Engineer: The target is the bacterial enzyme 6,7-dimethyl-8-ribityllumazine synthase, and the site is a mostly helical patch bordered by strand and loop residues. Our binder is an 88-residue minibinder.

Target sequence: MTQIPNKSKVSTFDASGWKIGIVVAQFNSNITKQLLKNVLQRAKDYKINRSDIEVIHVAGSVEIPLLLQTMAKKGTYDALVALGCVVKGETAHFDYVCKYATEGILRVQLDHCMPIAFGVLMCDNFDQAESRTHLSGEHLDAVLHQAKATKSLK

Starting binder: GKELYVKATPYINSKGKKAYIYQIKADPDDPLDVDFVTIIPEKNGKYKLRDPDNKEYIYRVNSEEDLEELIEKGKKILEEYRKKEGLK

Predicted starting complex, target first:
């Protein structure tokens, strides 16, 4: 068996037919493309068809919340995923960008009762960000299980 | 077959030095093309190659020629992956 670099994985469930929206920041694109790759690979484990996943790219992490709100208002997604990467040495406004993205994403999730995976890496340097790219699969696990729980309470 | 593209992106590593990450893919403009190879500098003259299935391999690189050979190996890995997966 091929050794897979992994953490303990939560169990999956059949999410066939679920629609997922993903907003990906282009800033630090080599990191964010790897985050996206990990989400798309993990989604297969939940039987989510690639054709049911919509990916929209935005310039940076501060542009994520408005797109998420637009998607949430459409009412067609079962869960959303935010993917971004902010590195302290690459922006003069690290704290501001992180605060803006974090508060904006939280607001959209709560205002629209829309489960949103917070997959925005906020790191001291590129090496740290690269070492954390696997987390986006775990963030997908969390948001899909949250969406399942939310649906069970309706 | 598709031509493979190599993108070299500069960054400042944790030692404050300029380094490059390499990404090899067939469709650089397709936002859903996640079948790529990544080559990333590591510590102590080593590089990590990550294949399309996220398997990782460590190589020692002592020269620019060694790096060029590693990039060519990455291209071959992607070509073989694409053949096996019928991506053409």
């Amino acid at each position: 068996m091929t050794q897979i670099p992994n953490k303990s994985k939560v169990s999956t469930f059949d999410a066939s037919g679920w629609k997922i929206g993903i907003v990906v920041a282009q800033f630090n694109s080599n990191i964010t493309k790897q985050l996206l790759k990990n989400v798309l690979q993990r989604a297969k484990d939940y039987k989510i068809n690639r054709s049911d996943i919509e990916v929209i790219h935005v310039a940076g992490s501060v542009e994520i919340p408005l797109l998420l709100q637009t998607m949430a208002k459409k009412g067609t997604y079962d869960a959303l995923v935010a993917l971004g990467c902010v590195v302290k040495g690459e922006t003069a406004h690290f704290d501001y960008v992180c605060k803006y993205a974090t508060e904006g994403i939280l607001r959209v999730q709560l205002d629209h009762c829309m489960p949103i995976a917070f997959g925005v890496l906020m790191c001291d340097n590129f090496d740290q960000a690269e070492s954390r790219t696997h987390l986006s699969g775990e963030h997908l696990d969390a948001v899909l299980h949250q969406a399942k729980a939310t649906k069970s309470l309706k | 077959g598709k031509e493979l593209y190599v993108k070299a992106t500069p960054y400042i590593n944790s030692k404050g030095k300029k380094a490059y990450i390499y990404q090899i893919k067939a469709d650089p403009d397709d936002p859903l093309d996640v079948d790529f190879v990544t080559i990333i500098p590591e510590k102590n003259g080593k590089y990590k190659l990550r294949d399309p299935d996220n398997k990782e391999y460590i190589y020692r690189v002592n020269s620019e020629e060694d790096l060029e050979e590693l990039i060519e190996k990455g291209k071959k890995i992607l070509e073989e992956y694409r053949k096996k997966e019928g991506l053409k």

Analyst: The target's helices present N30, K33, Q34, K37, N38 and Q41, along with F126, D127 and E130. Its V55 and H57 lie on a strand. All structures and outcomes here are computed, not measured.

Engineer: Does Y11F+I40T+K55I improve or worsen binding? On the binder's strands, Y11 rests against target F126, I40 against target E130, and K55 has no steady partner.

Analyst: It is predicted to worsen it greatly. No reliable pose emerges, and the three mutations cannot be judged separately.

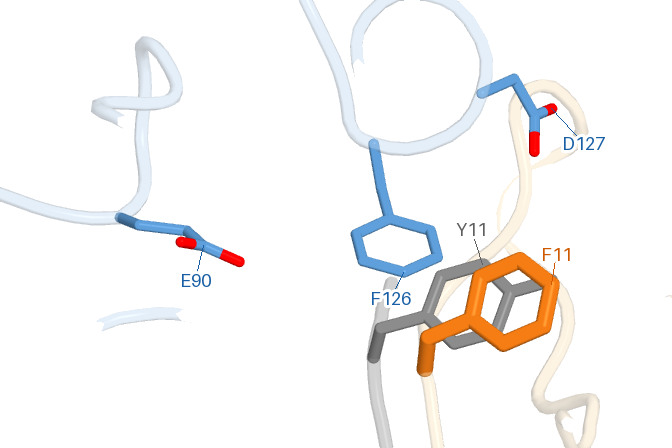
Y11F near target E90, F126 and D127, with the old side chain gray, the new one orange and target residues blue. Here and below, any dashes link polar atoms that lie close in one sampled model; only those that persist from model to model count as bonds in the text.

Engineer: How does P31K rank against the parent, our best design so far? This loop proline touches target H57.

Analyst: Above it in predicted binding, so it becomes the parent. Lysine keeps the H57 contact. A more flexible loop may help, though the contacts show no clear cause.

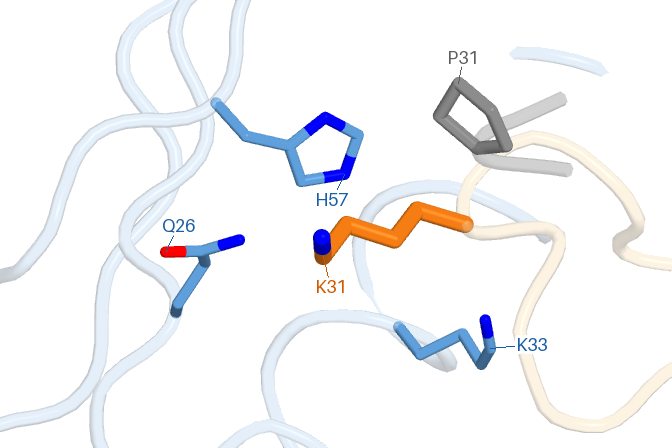
P31K with target Q26, K33 and H57.

Engineer: Does I40R, at the isoleucine against target E130, cost us anything?

Analyst: Yes, a great deal of predicted binding, with no dependable pose. Arginine could pair with glutamate in principle, but isoleucine's compact, branched shape may matter more.

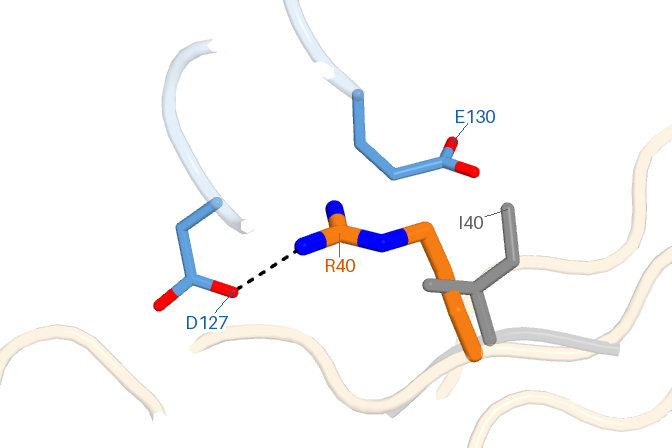
I40R with target D127 and E130.

Engineer: Should Q23D+N54D bind worse than the parent? Both are on strands: Q23 grazes target K33, while N54 hydrogen-bonds to target Q34, K37, N38 and Q41.

Analyst: Yes, far worse in the prediction, with no convincing placement. Aspartate cannot donate hydrogen bonds as asparagine does, which could break that network, but Q23D may contribute.

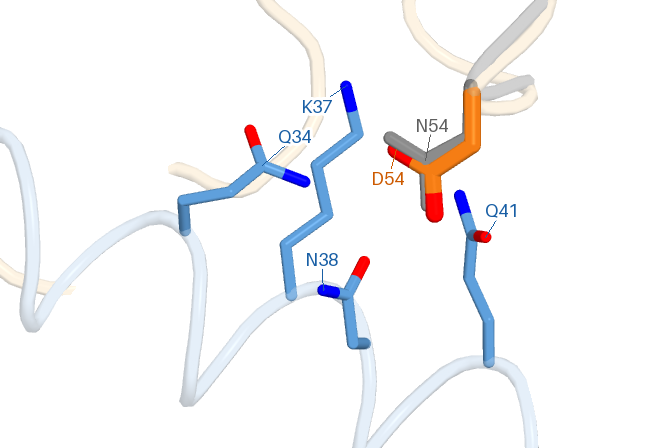
N54D laid onto the parent's pose, with target Q34, K37, N38 and Q41.

Engineer: Does N54R alone, at that same hydrogen-bonding position, make a stronger binder or a weaker one?

Analyst: A much weaker one is predicted, again without a settled pose. The site probably needs a short amide that both donates and accepts hydrogen bonds.

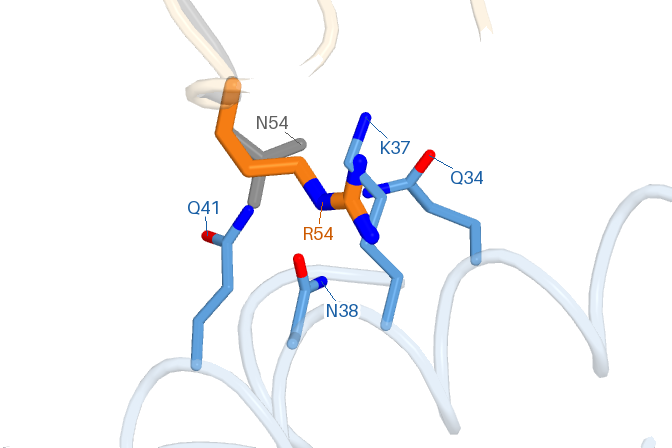
N54R laid onto the parent's pose, with target Q34, K37, N38 and Q41.

Engineer: Does Q23F+L32D+D66E help or hurt? Q23 skims target K33, loop residue L32 lies against target V55, and helix residue D66 has no steady contact.

Analyst: It helps predicted binding, and all three carry forward. F23 packs against target N30 and K33. D32 keeps V55, adding a salt bridge to the target's R50 and a hydrogen bond to its H57. E66 stays uninvolved, and binder K25 no longer sits near the like charge of K33. Either new set of contacts could explain the gain.

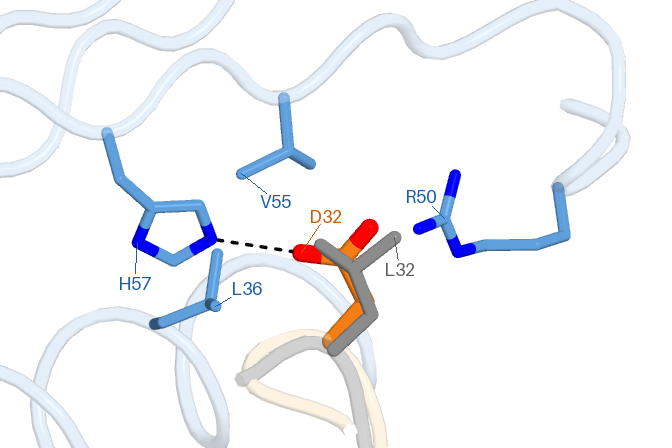
L32D with target L36, R50, V55 and H57.

Engineer: Where does T9D+K43G rank? Strand residue T9 touches target N30, and K43, on another strand, has no lasting partner.

Analyst: Above the parent, by prediction, and it takes over. D9 still touches N30 and G43 gains nothing, so the contacts leave this unexplained.

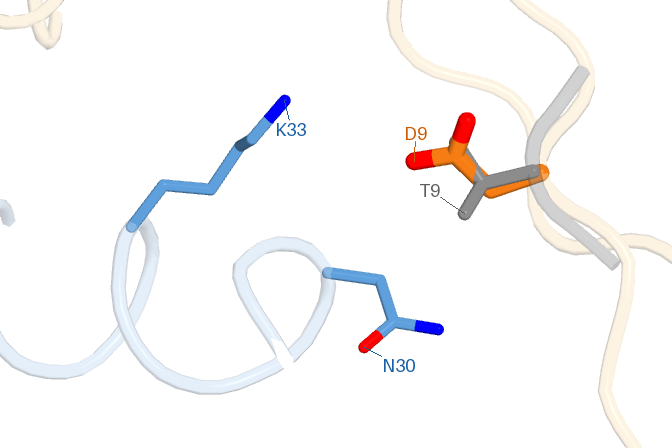
T9D with target N30 and K33.

Engineer: Is there a cost to D53L? This loop aspartate only brushes target Q41.

Analyst: No, predicted binding holds about level, and the parent stays. Leucine also just brushes Q41, suggesting a peripheral position.

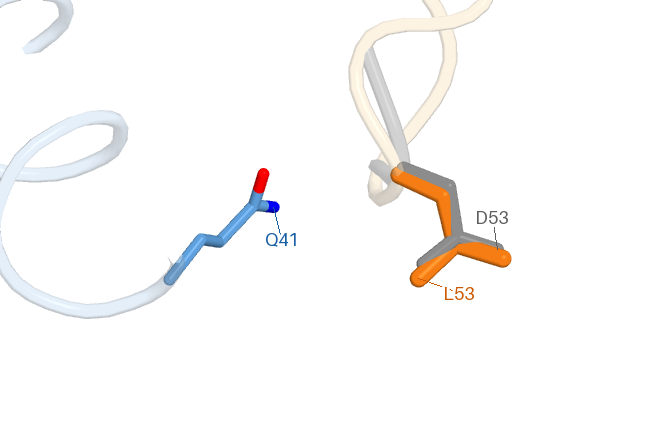
D53L with target Q41.

Engineer: Should we expect worse binding from N13Y+F23E+P52W? Strand residue N13 grazes target D127, F23 covers target N30 and K33, and loop residue P52 now only skims target K37 and Q41.

Analyst: Yes, far worse is expected. Y13 stays marginal, E23 forms a salt bridge with K33, and W52's backbone hydrogen-bonds to K37 and Q41. But positions 9 and 23 lose N30, and binder K7 and K25 approach K33. Lost packing and repulsion may outweigh the new bonds.

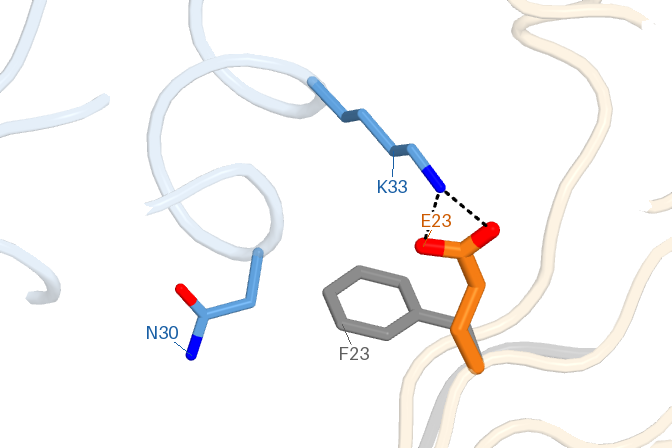
F23E with target N30 and K33.

Engineer: Is I21K+F23I+D53Y stronger or weaker? Strand residue I21 meets target F126, F23 meets target N30 and K33, and D53 grazes target Q41.

Analyst: Much weaker as modelled, with no trustworthy pose. A charge beside F126 and a smaller residue at 23 are both plausible causes.

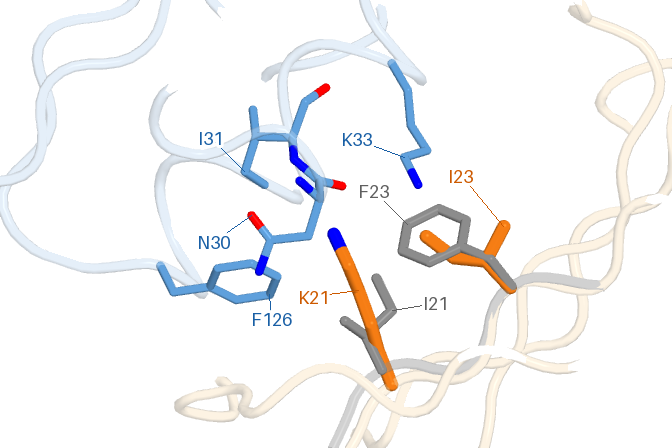
I21K and F23I laid onto the parent's pose, with target N30, I31, K33 and F126.

Engineer: Does Y11L+K31Y+R50T improve binding or worsen it? Y11 packs against target F126, and K31 touches target H57 and now hydrogen-bonds to target Q26. The binder's strand residue R50 bonds to target Q34 and pairs with target E130.

Analyst: It worsens predicted binding sharply, and no clear pose forms. Three contact points change together, so none can be singled out.

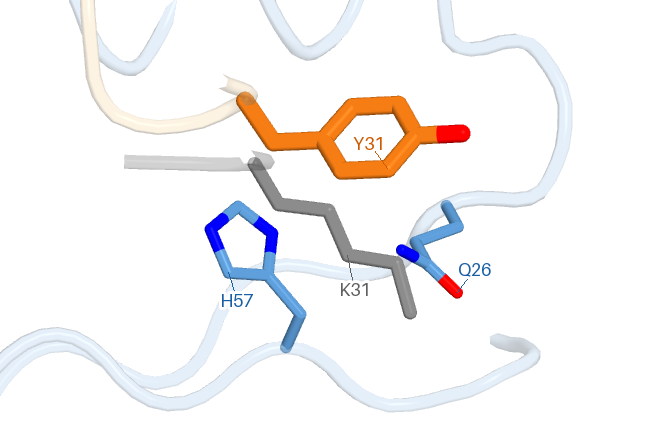
K31Y with target Q26 and H57.

Engineer: How does K31V+D32E+I40F compare with the parent? K31 contacts target Q26 and H57, D32 target R50, V55 and H57, and I40 target E130.

Analyst: It is predicted far below. V31 loses Q26, E32 retains only the salt bridge, and although F40 touches E130, binder I21 leaves target F126. The longer acid and bulkier ring may disturb the fit.

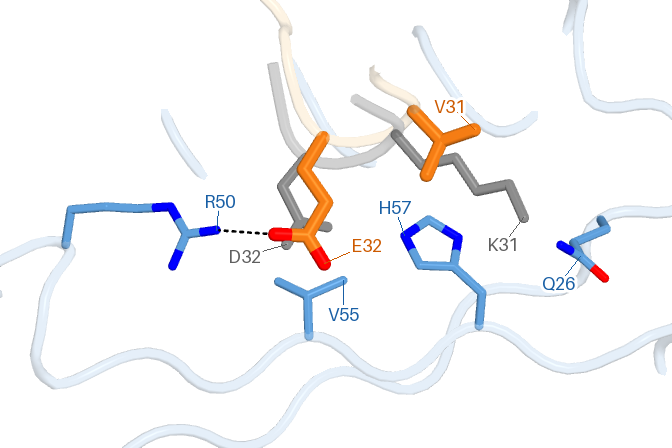
D32E and K31V with target Q26, R50, V55 and H57.

Engineer: Do we lose anything with Y11L+I40K, at the residues against target F126 and E130?

Analyst: Yes, the predicted loss is large. K40 forms a salt bridge with E130, but L11 hardly reaches F126, binder I21 loses it, and binder S14 loses contacts with target D127. An extra charge pair apparently cannot replace that close fit.

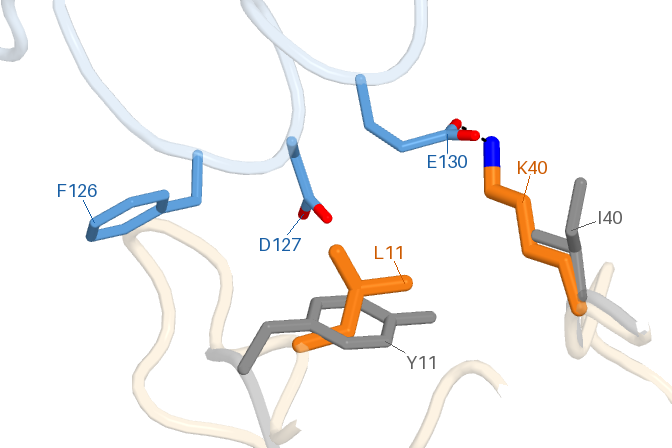
Y11L and I40K, with the parent laid onto the new pose, beside target F126, D127 and E130.

Engineer: Should R50K+P52A bind worse? Binder R50 engages target Q34 and E130, while P52 skims target K37 and Q41.

Analyst: Yes, the prediction is worse. K50 keeps the salt bridge and bonds to Q34 and target T133, and A52's backbone bonds to Q41. However, position 50 stops packing against Q34, and binder N54 loses its bond there. Arginine's broad tip may support that network, though P52A could also matter.

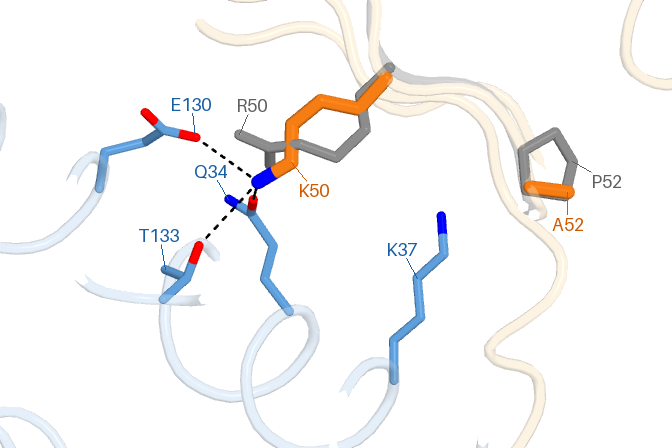
R50K and P52A with target Q34, K37, E130 and T133.

Engineer: Which describes F23Q+K31E, stronger or weaker? F23 lies against target N30 and K33, and K31 against target Q26 and H57.

Analyst: Weaker, by prediction. E31 keeps both partners and gains a backbone hydrogen bond with K33, whereas Q23 makes only glancing contact and binder K25 nears K33 again. Losing the ring is a likely cause, but it is not isolated.

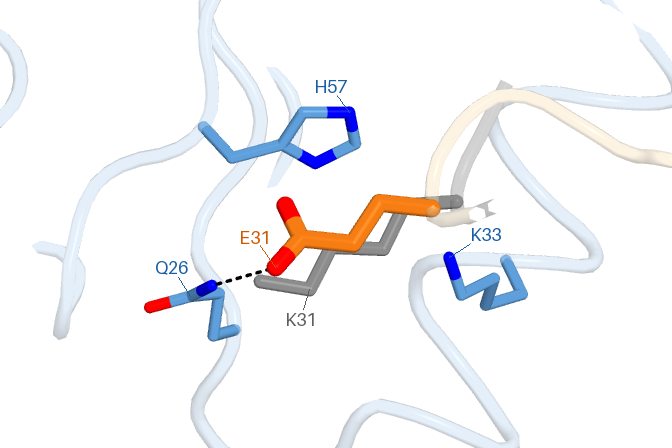
K31E with target Q26, K33 and H57.

Engineer: Does F36Y+I40V help or hurt? Loop residue F36 packs against target K33 and K37, and I40 against target E130.

Analyst: It hurts predicted binding badly. Both keep their partners, and Y36 adds hydrogen bonds to the backbone of target K33 and Q34. Yet binder R50 and N54 each lose a Q34 contact, and D32 loses target V55. The added hydroxyl or the smaller valine may shift the binder.

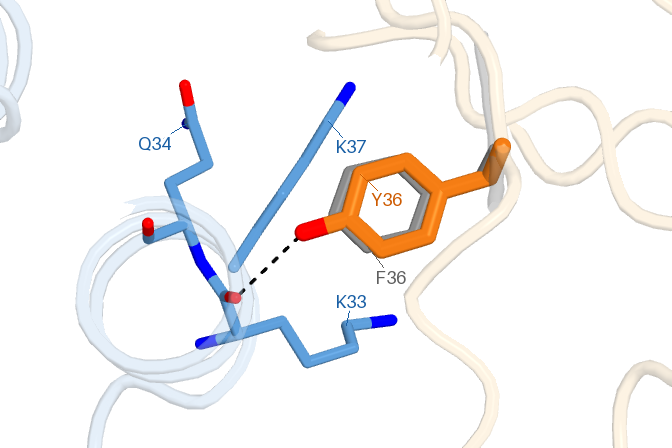
F36Y with target K33, Q34 and K37.

Engineer: Where does D32Y+R50L+P52Q rank? D32 contacts target R50, V55 and H57, binder R50 holds target Q34 and E130, and P52 grazes target K37 and Q41.

Analyst: Far below the parent in predicted binding, with no credible pose. Removing two salt bridges together is a plausible reason.

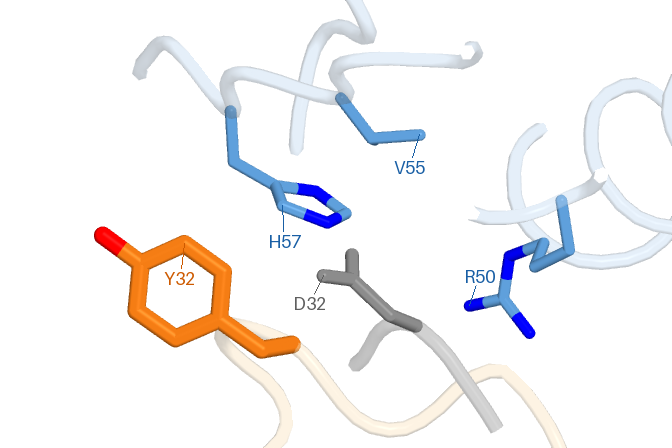
D32Y with target R50, V55 and H57.

Engineer: Does R50E alone cost us anything, given that arginine's contacts with target Q34 and E130?

Analyst: Yes, predicted binding falls steeply. E50 only brushes target Q34 and K37, the salt bridge disappears, and binder N54 loses its Q34 bond. Repulsion from E130 probably adds to the loss.

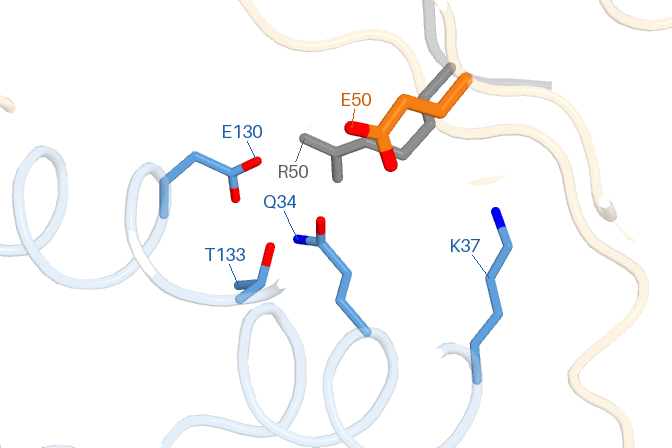
R50E with target Q34, K37, E130 and T133.

Engineer: Which design is best overall?

Analyst: The one carrying T9D+Q23F+P31K+L32D+K43G+D66E. It is predicted to bind far better than the start, with a confidently modelled interface.

Final binder: GKELYVKADPYINSKGKKAYIYFIKADPDDKDDVDFVTIIPEGNGKYKLRDPDNKEYIYRVNSEEELEELIEKGKKILEEYRKKEGLK

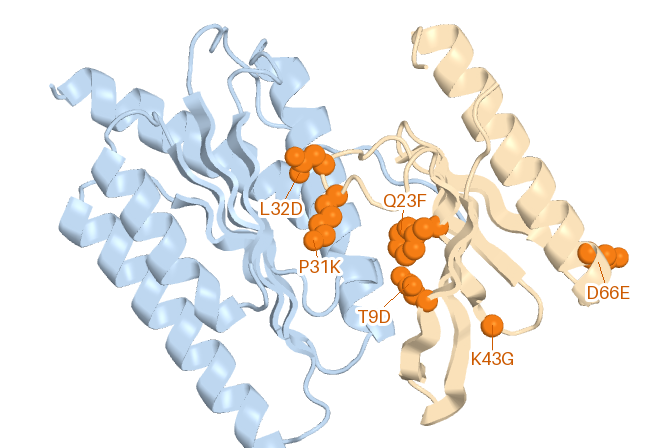
The final complex, with the target pale blue, the binder pale orange and side chains that differ from the start as orange spheres.

Engineer: What does this target want from a binder?

Analyst: The predictions favor asparagine at binder position 54, bonding to target Q34, K37, N38 and Q41, arginine at 50 spanning target Q34 and E130, and isoleucine at 40. Single mutations support those three.

With less direct evidence, they favor Y11 and I21 against target F126, phenylalanines at 23 and 36 along target K33, and a short acid at 32 facing target R50 and H57. Lysine is preferred to proline at 31, while 53 tolerates leucine.

They disfavor an acid at 50, a long cation at 40 or 54, and extra polar bonds that come at the expense of existing packing.